The target is region 4 of sigma-70 from Bacillota, the part of this bacterial transcription factor that recognizes the −35 promoter element. The site is a mostly helical surface with a short loop, and the binder is a 119-residue nanobody.

Target sequence: MDQIGDNNDDRNRLDEIALKEAIIGLDYREKNILKLCFFRGKTQVEVAQKIGISQAQVSRLEKGALRKIKKAL

Starting nanobody: EVQLVESGGGLVQPGGSLRLSCAASGFEIEYAVLSWVRQAPGKGLEWIGRIDDEGSTKYNPSLKSLVTISRDNSKNTLYLQMNSLRAEDTATYYCARESWDDEGKFDIWGQGTTVTVSS

Here is the predicted structure of the unmutated complex.
């Protein structure tokens, strides 16, 4: 999976710290999706294969988790 | 293909011990929350316990002294150790994966392995 954020790559370090703090409050499913996609650099297809769900499910979980984090920040 | 396959069931005498295995394929158990559930003949499902993605376990309070759940991530296998078995522990034992969409639901079930406690 590509990095979070379409056109804001330059803020990745501060966003990573804030993201890690916000992740602590997420459900384990959301937490592991974001960790694999964001911190380990896996594509959504790779994450789907690793955790045994569809790429569409990964996409939905990622978007939902990011939405929750955005509200908490 | 995502799959769970239980093994290790069979006939055991009262007071005996048994370890069941649940082999996973198509996903890495390291990231999953996995449960053991059993169904005695003619009865409903009874949740035994679970192991989470960090290796922490929780158990049905009525069974907590009789069972231990563990896993081996390198073998992609979940285990259920049962001790001091009695006739009422006769059941089909299933492993199941918690759904990634619906908290508290299971999306993958094994076919089960049957344990019979009888002299």
């Amino acid at each position: 999976m590509d990095q979070i954020g379409d056109n804001n790559d330059d803020r990745n370090r501060l966003d990573e710290i804030a993201l890690k703090e916000a992740i602590i409050g997420l459900d384990y499913r959301e937490k592991n999706i974001l960790k694999l996609c964001f911190f380990r650099g896996k594509t959504q297809v790779e994450v789907a294969q690793k955790i045994g769900i569809s790429q569409a499910q990964v996409s939905r979980l990622e978007k939902g988790a990011l939405r929750k984090i955005k509200k908490a920040l | 293909e995502v799959q769970l396959v239980e093994s290790g069931g069979g006939l055991v005498q009262p007071g005996g011990s048994l370890r069941l295995s649940c082999a996973a394929s198509g996903f890495e158990i390291e990231y999953a929350v996995l449960s053991w559930v059993r169904q005695a003949p003619g009865k409903g499902l009874e949740w035994i316990g679970r192991i989470d993605d960090e290796g922490s376990t929780k158990y049905n309070p009525s069974l907590k002294s009789l069972v231990t759940i563990s896993r081996d991530n390198s073998k992609n296998t979940l285990y259920l150790q049962m001790n001091s078995l009695r006739a009422e522990d006769t059941a089909t034992y299933y492993c199941a994966r918690e759904s990634w969409d619906d908290e508290g639901k299971f999306d993958i079930w094994g076919q089960g392995t049957t344990v019979t406690v009888s002299s």

Nothing here is measured: every structure and outcome comes from computational prediction. Residues are numbered sequentially along each chain, not by an antibody scheme. The target's helices present Y28, R29, N32, I33, L36, R40, Q49, K50, I51, Q57 and L61, and its loop adds G52 and I53. Each variant is made from and compared with the working design, the best so far, initially the starting nanobody.

Q: Is the F27N variant worth synthesizing if the goal is tighter binding?

A: No, it is predicted to bind far worse. Binder F27, in CDR1, rests against target I51, and with asparagine the complex cannot be placed reliably. A small polar amide is probably a poor partner for that hydrophobic side chain.

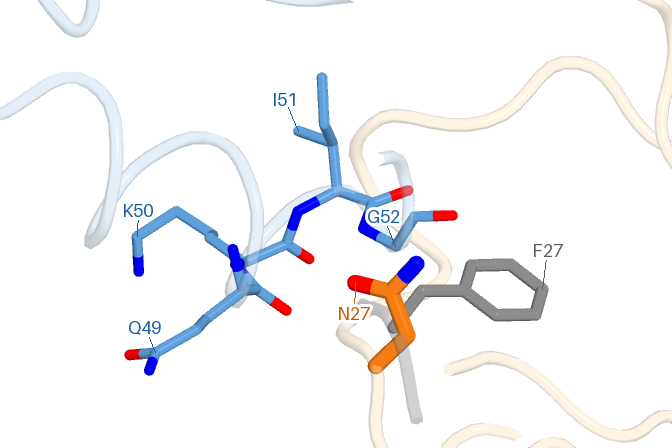
F27N overlaid on the earlier pose, with the old side chain gray, the new one orange and target Q49, K50, I51 and G52 blue. Each close-up shows one of several predicted models, with close polar atoms joined by dashes; some don't hold up in repeat predictions, and the text doesn't count them.

Q: Does the G26L, D101T variant bind more tightly than the working design?

A: Yes, it is predicted to, and both edits carry forward. In CDR1, leucine only grazes target Q49 and G52, as glycine does. In CDR3, threonine stays against target Q57 but gives up aspartate's hydrogen bond and charge. These contacts do not explain the gain, and neither edit can be credited alone.

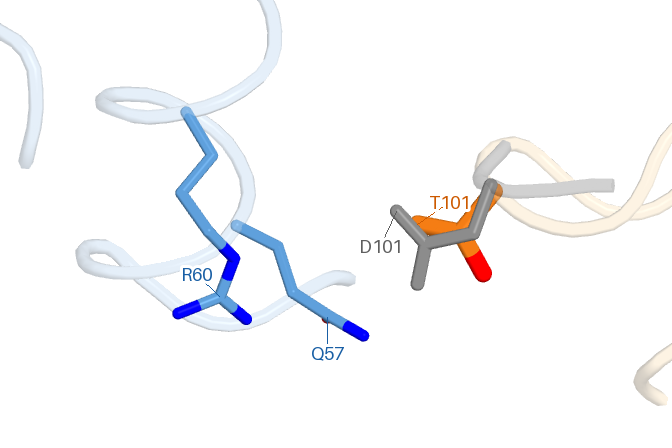
D101T beside target Q57 and R60.

Q: Does Y31I disrupt the binder's association with the target?

A: Yes, the modelled association is weaker. This CDR1 tyrosine lies against target L36 and I51, whereas isoleucine meets N32, K50 and I51. Elsewhere, binder S99 loses its backbone hydrogen bond to target R29, and binder W100 picks up target Y28. The shorter side chain may lack the reach to cover target L36.

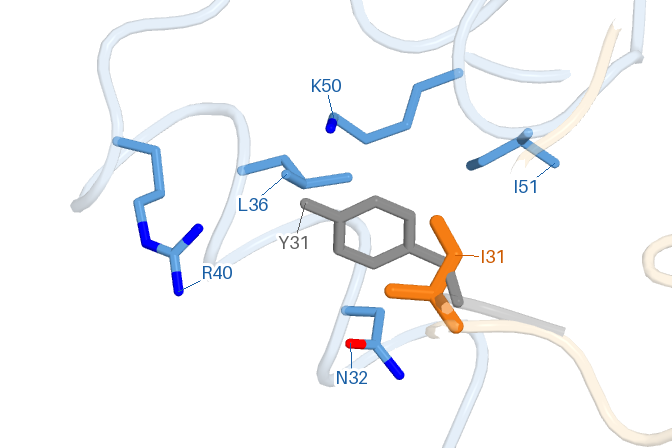
Y31I among target N32, L36, K50 and I51.

Q: Is F27I worth making for tighter binding?

A: No, it is expected to bind worse. The ring that meets target I51 is gone, and no dependable binding arrangement emerges. Isoleucine is also hydrophobic, so phenylalanine's size or flat shape seems to matter too.

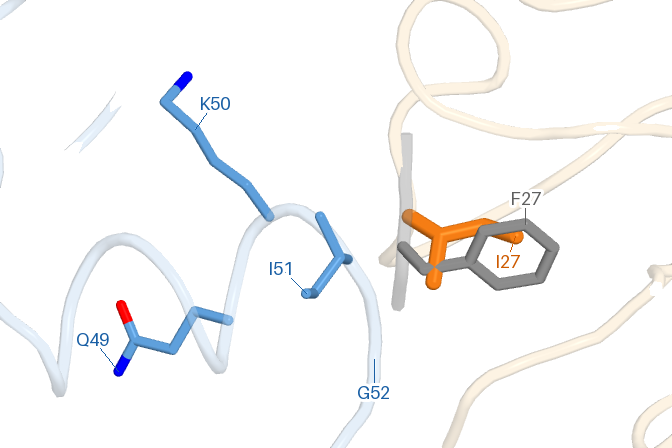
F27I near target K50, I51 and G52.

Q: Does the W100F variant hold the target more tightly than the working design?

A: No, predicted binding is about the same, and tryptophan stays. In CDR3, W100 contacts target R29, I33, I51 and I53. Phenylalanine keeps these, adding target L61 and a backbone hydrogen bond to R29. However, binder F27 and Y31 lose target I51, and binder T101 loses target Q57, so gains and losses may cancel.

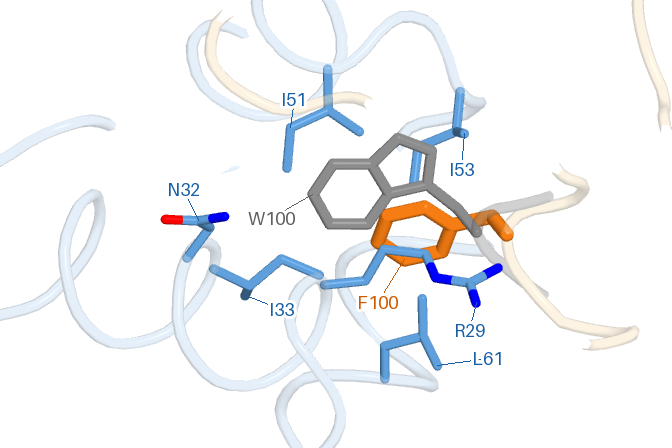
W100F among target R29, I33, I51, I53 and L61.

Q: Does Y31A disrupt association?

A: Yes, severely, according to the prediction. Tyrosine spans target L36 and I51, while the alanine variant has no trustworthy placement. A methyl group presumably covers even less of this nonpolar patch than isoleucine does.

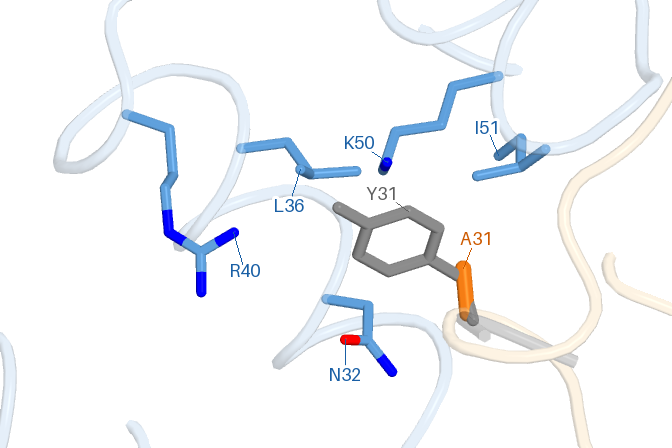
Y31A among target N32, L36, K50 and I51.

Q: Is the R97Y variant worth synthesizing for higher affinity?

A: No, its predicted binding is far worse. R97, in CDR3, hydrogen-bonds to the backbone of target I51 and G52, and with tyrosine the binding mode becomes uncertain. Arginine is long and flexible, with several donors for backbone carbonyls, a combination that a rigid phenol probably cannot imitate.

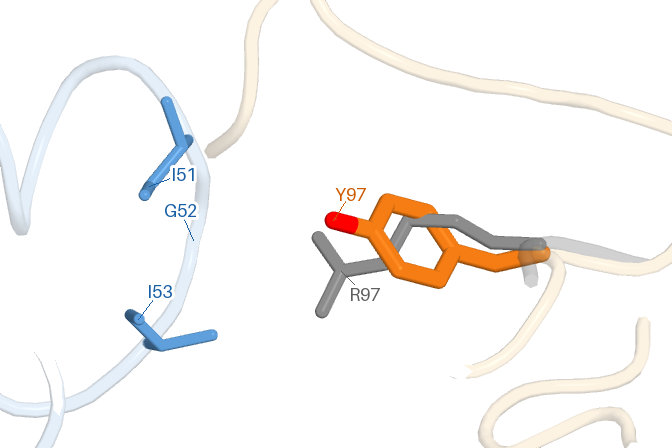
R97Y overlaid on the earlier pose beside target I51, G52 and I53.

Q: Does the D53Y variant bind more tightly than the working design?

A: No, less tightly, as modelled. D53, in CDR2, touches target Y28 and hydrogen-bonds to target N32. Tyrosine touches both but makes no such bond, while binder W100 gains contact with N32. The added contact apparently does not repay the loss of a well-placed acceptor.

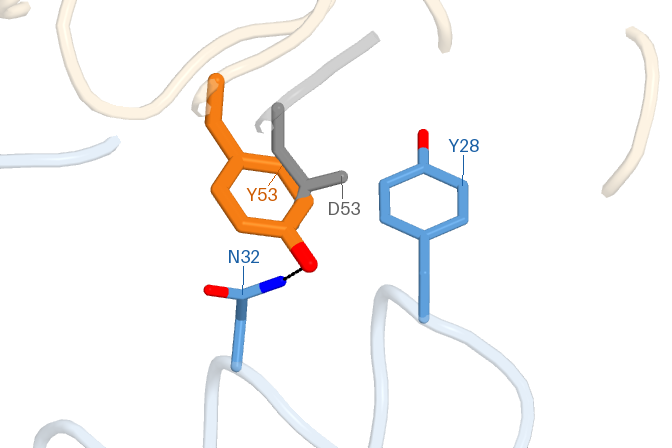
D53Y beside target Y28 and N32.

Q: Does F27S disrupt association?

A: Yes, predicted association suffers greatly. Phenylalanine's contact with target I51 gives way to an unresolved complex. Like asparagine, serine fares worse than isoleucine, suggesting that nonpolar bulk supplies part of what this position needs.

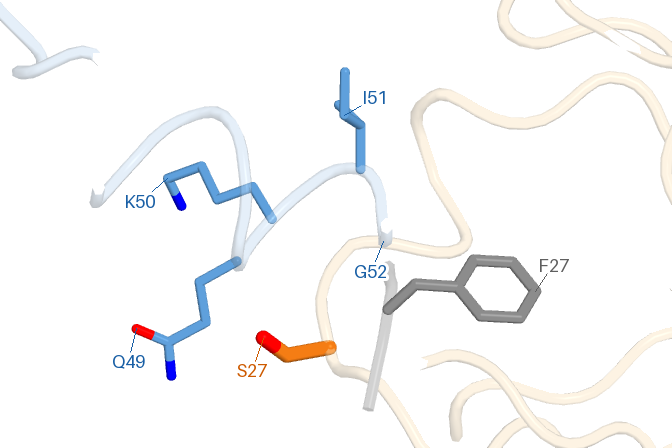
F27S overlaid on the earlier pose near target K50, I51 and G52.

Q: Is A32S worth making if the goal is tighter binding?

A: Yes, likely so: predicted binding improves, and the edit joins the working design. Neither alanine nor serine at this CDR1 position touches the target consistently, so contacts offer no explanation. The hydroxyl might help support the loop's shape.

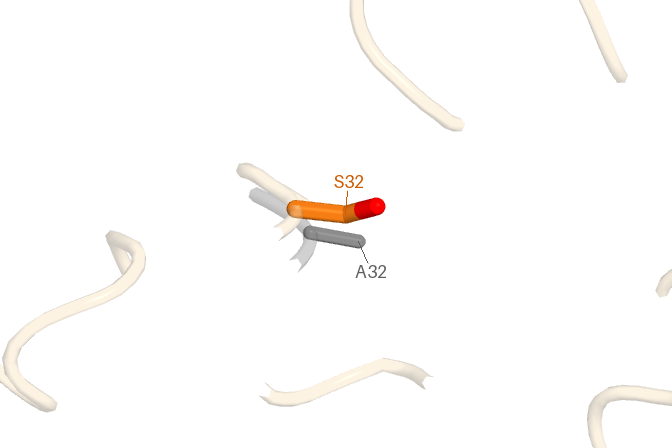
A32S in the binder, with no target residue near enough to show.

Q: Does the V33W, W100F variant bind more tightly than the working design?

A: No, it is predicted to bind less tightly. At CDR1 position 33, tryptophan meets target Y28 just as valine does. Binder F100 gains target Y28 and a backbone hydrogen bond to R29, but lacks tryptophan's contacts with I33 and L61. Binder V2, in the framework, also loses target G52, and binder F27 loses target I51. Poorer hydrophobic coverage may be responsible, though this variant cannot separate the edits.

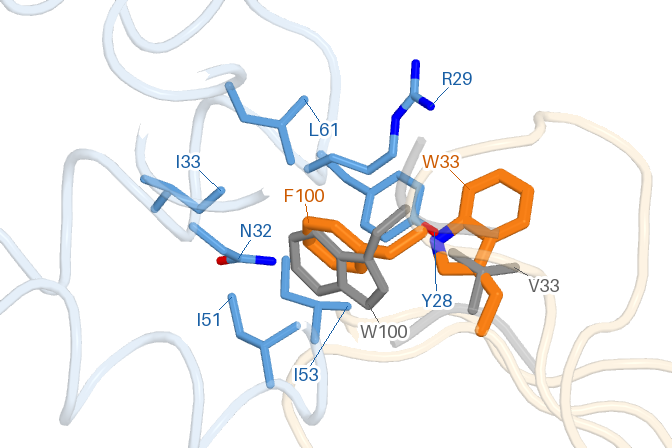
V33W and W100F with target Y28, R29, I33, I51, I53 and L61.

Q: Do L26Y and V33Y together disrupt association?

A: No, modelled association is essentially unaffected, and neither edit is kept. Binder position 26 still only brushes target Q49 and G52, and position 33 still meets target Y28. Binder E103 gains contact with target R29. Both CDR1 positions seem to have room for a ring, but neither ring finds a new partner.

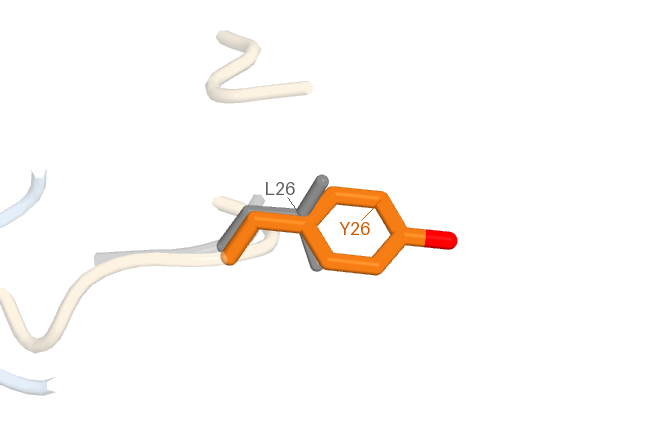
L26Y in the binder, with no target residue near enough to show.

Q: With A32S in place, is W100F alone worth synthesizing?

A: No, here it is predicted to bind worse. Phenylalanine keeps target R29, I51 and I53 and gains Y28, but loses I33 and L61. Binder F27 and Y31 also part from target I51. In the earlier, neutral comparison, phenylalanine reaches both I33 and L61, so the smaller ring may cover this patch less dependably. This edit could also account for the loss seen alongside V33W.

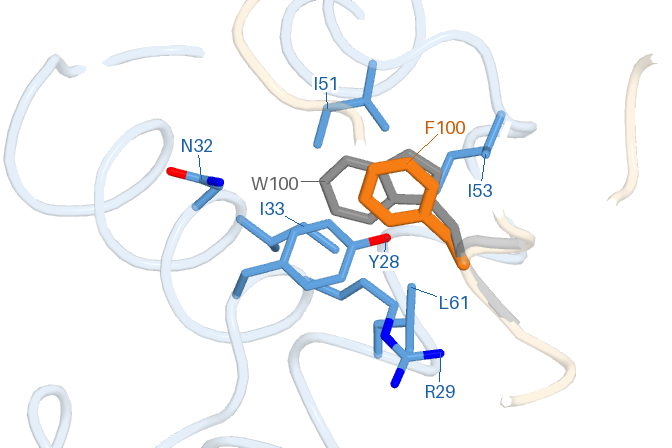
W100F among target Y28, R29, I33, I51, I53 and L61.

Q: Does the D53I, E98L variant bind more tightly than the working design?

A: No, far less tightly by prediction, with no reliable arrangement of the complex. In the working design, D53 hydrogen-bonds to target N32, and E98, in CDR3, forms a salt bridge with target R29. Hydrocarbon side chains can make neither interaction, which plausibly explains the drop, though each edit's share is unknown.

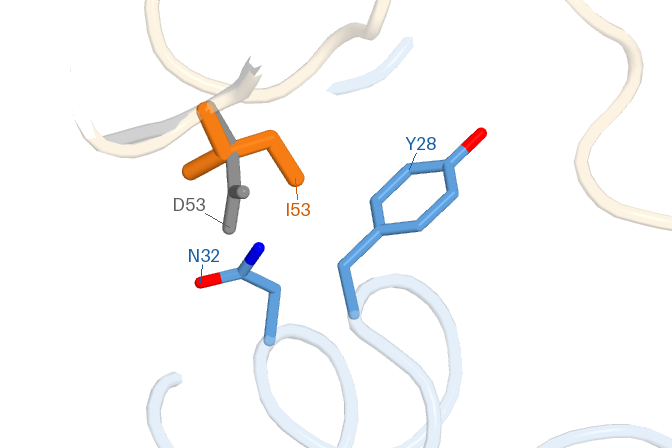
D53I overlaid on the earlier pose beside target Y28 and N32.

Q: Does K105G disrupt association?

A: No, predicted association is promoted, and the edit carries forward. Neither residue at this CDR3 position makes lasting contact with the target. Elsewhere, binder W100 gains target Y28, binder T101 trades target Q57 for a backbone hydrogen bond to R29, and binder Y31 loses target I51. Glycine may let the loop settle differently, or shedding a positive charge may suit a site bearing arginine and lysine.

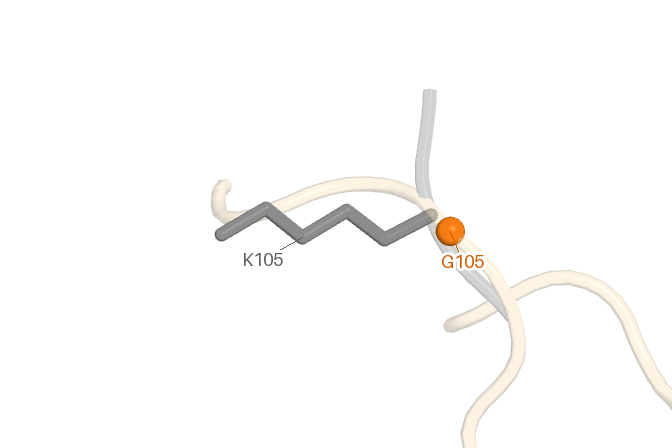
K105G in the binder, with no target residue near enough to show.

Q: Is the R97Y, W100Y variant worth synthesizing for tighter binding?

A: No, it is expected to bind far worse, and its position on the target is uncertain. The edits replace the arginine bonded to the backbone of target I51 and G52, and the tryptophan covering target Y28, R29, I33, I51, I53 and L61. R97Y alone causes a large loss earlier, so little can be concluded about W100Y.

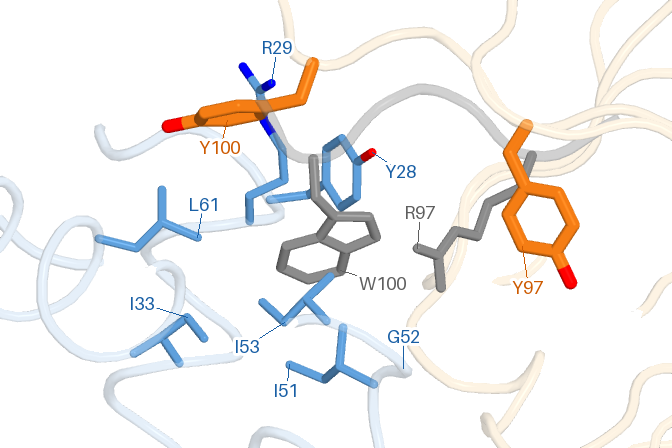
R97Y and W100Y overlaid on the earlier pose with target Y28, R29, I33, I51, G52, I53 and L61.

Q: Does the F27L, E98L variant bind more tightly than the working design?

A: No, computed binding is much weaker, and no convincing complex forms. Before the edits, binder F27 leans on target I51 and binder E98 hydrogen-bonds to target Y28. Leucine offers neither a ring nor an acceptor, and either absence could matter.

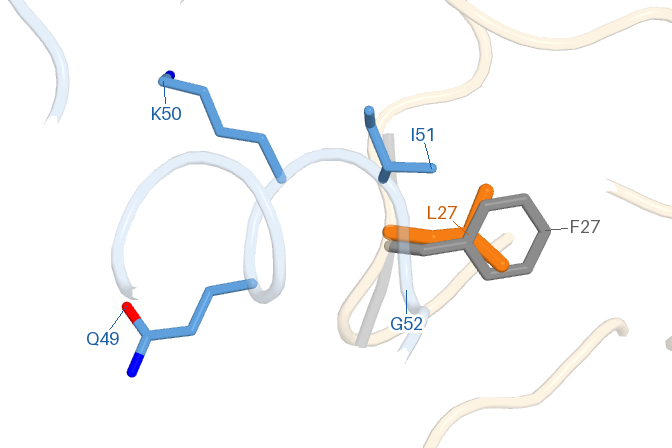
F27L near target K50, I51 and G52.

Q: Do F27V and T101F together disrupt association?

A: Yes, the predicted disruption is large. In the working design, F27 meets target I51 and T101 has a backbone hydrogen bond to target R29, but the variant cannot be positioned with confidence. The single edits at position 27 make valine a suspect, although the bulkier F101 may contribute.

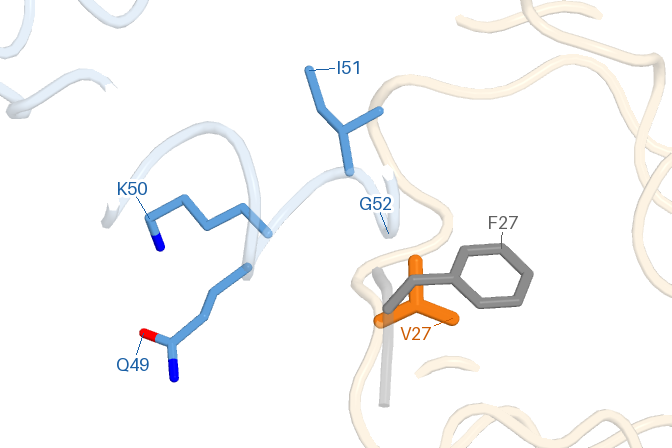
F27V near target K50, I51 and G52.

Q: Is S99Q worth making for tighter binding?

A: No, it is predicted to bind far worse. S99, in CDR3, only skims target Y28 and R29, while glutamine makes a backbone hydrogen bond to R29. That contact does not explain the loss. The longer side chain may crowd the loop next to binder W100.

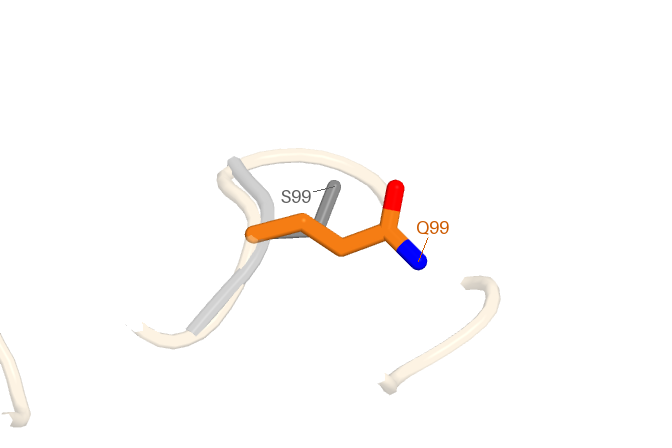
S99Q in the binder, with no target residue near enough to show.

The best design overall carries G26L, A32S, D101T and K105G. It is predicted to bind far better than the starting nanobody, with moderate confidence in the modelled interface.

Final sequence: EVQLVESGGGLVQPGGSLRLSCAASLFEIEYSVLSWVRQAPGKGLEWIGRIDDEGSTKYNPSLKSLVTISRDNSKNTLYLQMNSLRAEDTATYYCARESWTDEGGFDIWGQGTTVTVSS

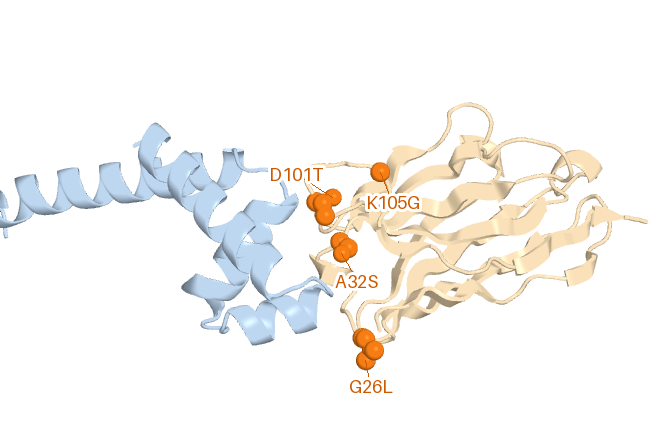
The final complex, with the target pale blue, the binder pale orange and the side chains that differ from the start as orange spheres.

The predictions favor a binder that covers this target's hydrophobic surface with aromatic side chains: F27 against target I51, Y31 against target N32 and L36, and W100 across target Y28, R29, I33, I51, I53 and L61. Binder V33 adds contact with target Y28. Around these they favor well-placed polar groups, with R97 donating hydrogen bonds to the target backbone at I51 and G52, and D53 accepting one from target N32. Binder E28 pairs with target K50 through backbone and charge, E98 bonds to target Y28, and T101 has a backbone bond to target R29, although none of these three is tested alone. Away from direct contact, serine is preferred to alanine at binder position 32, and glycine to lysine at 105.

The predictions argue against smaller, nonaromatic residues at binder positions 27 and 31, tyrosine at 53 or 97, and glutamine at 99. Leucine at 98 appears only in paired edits that fare badly, and phenylalanine at 100 at best matches tryptophan.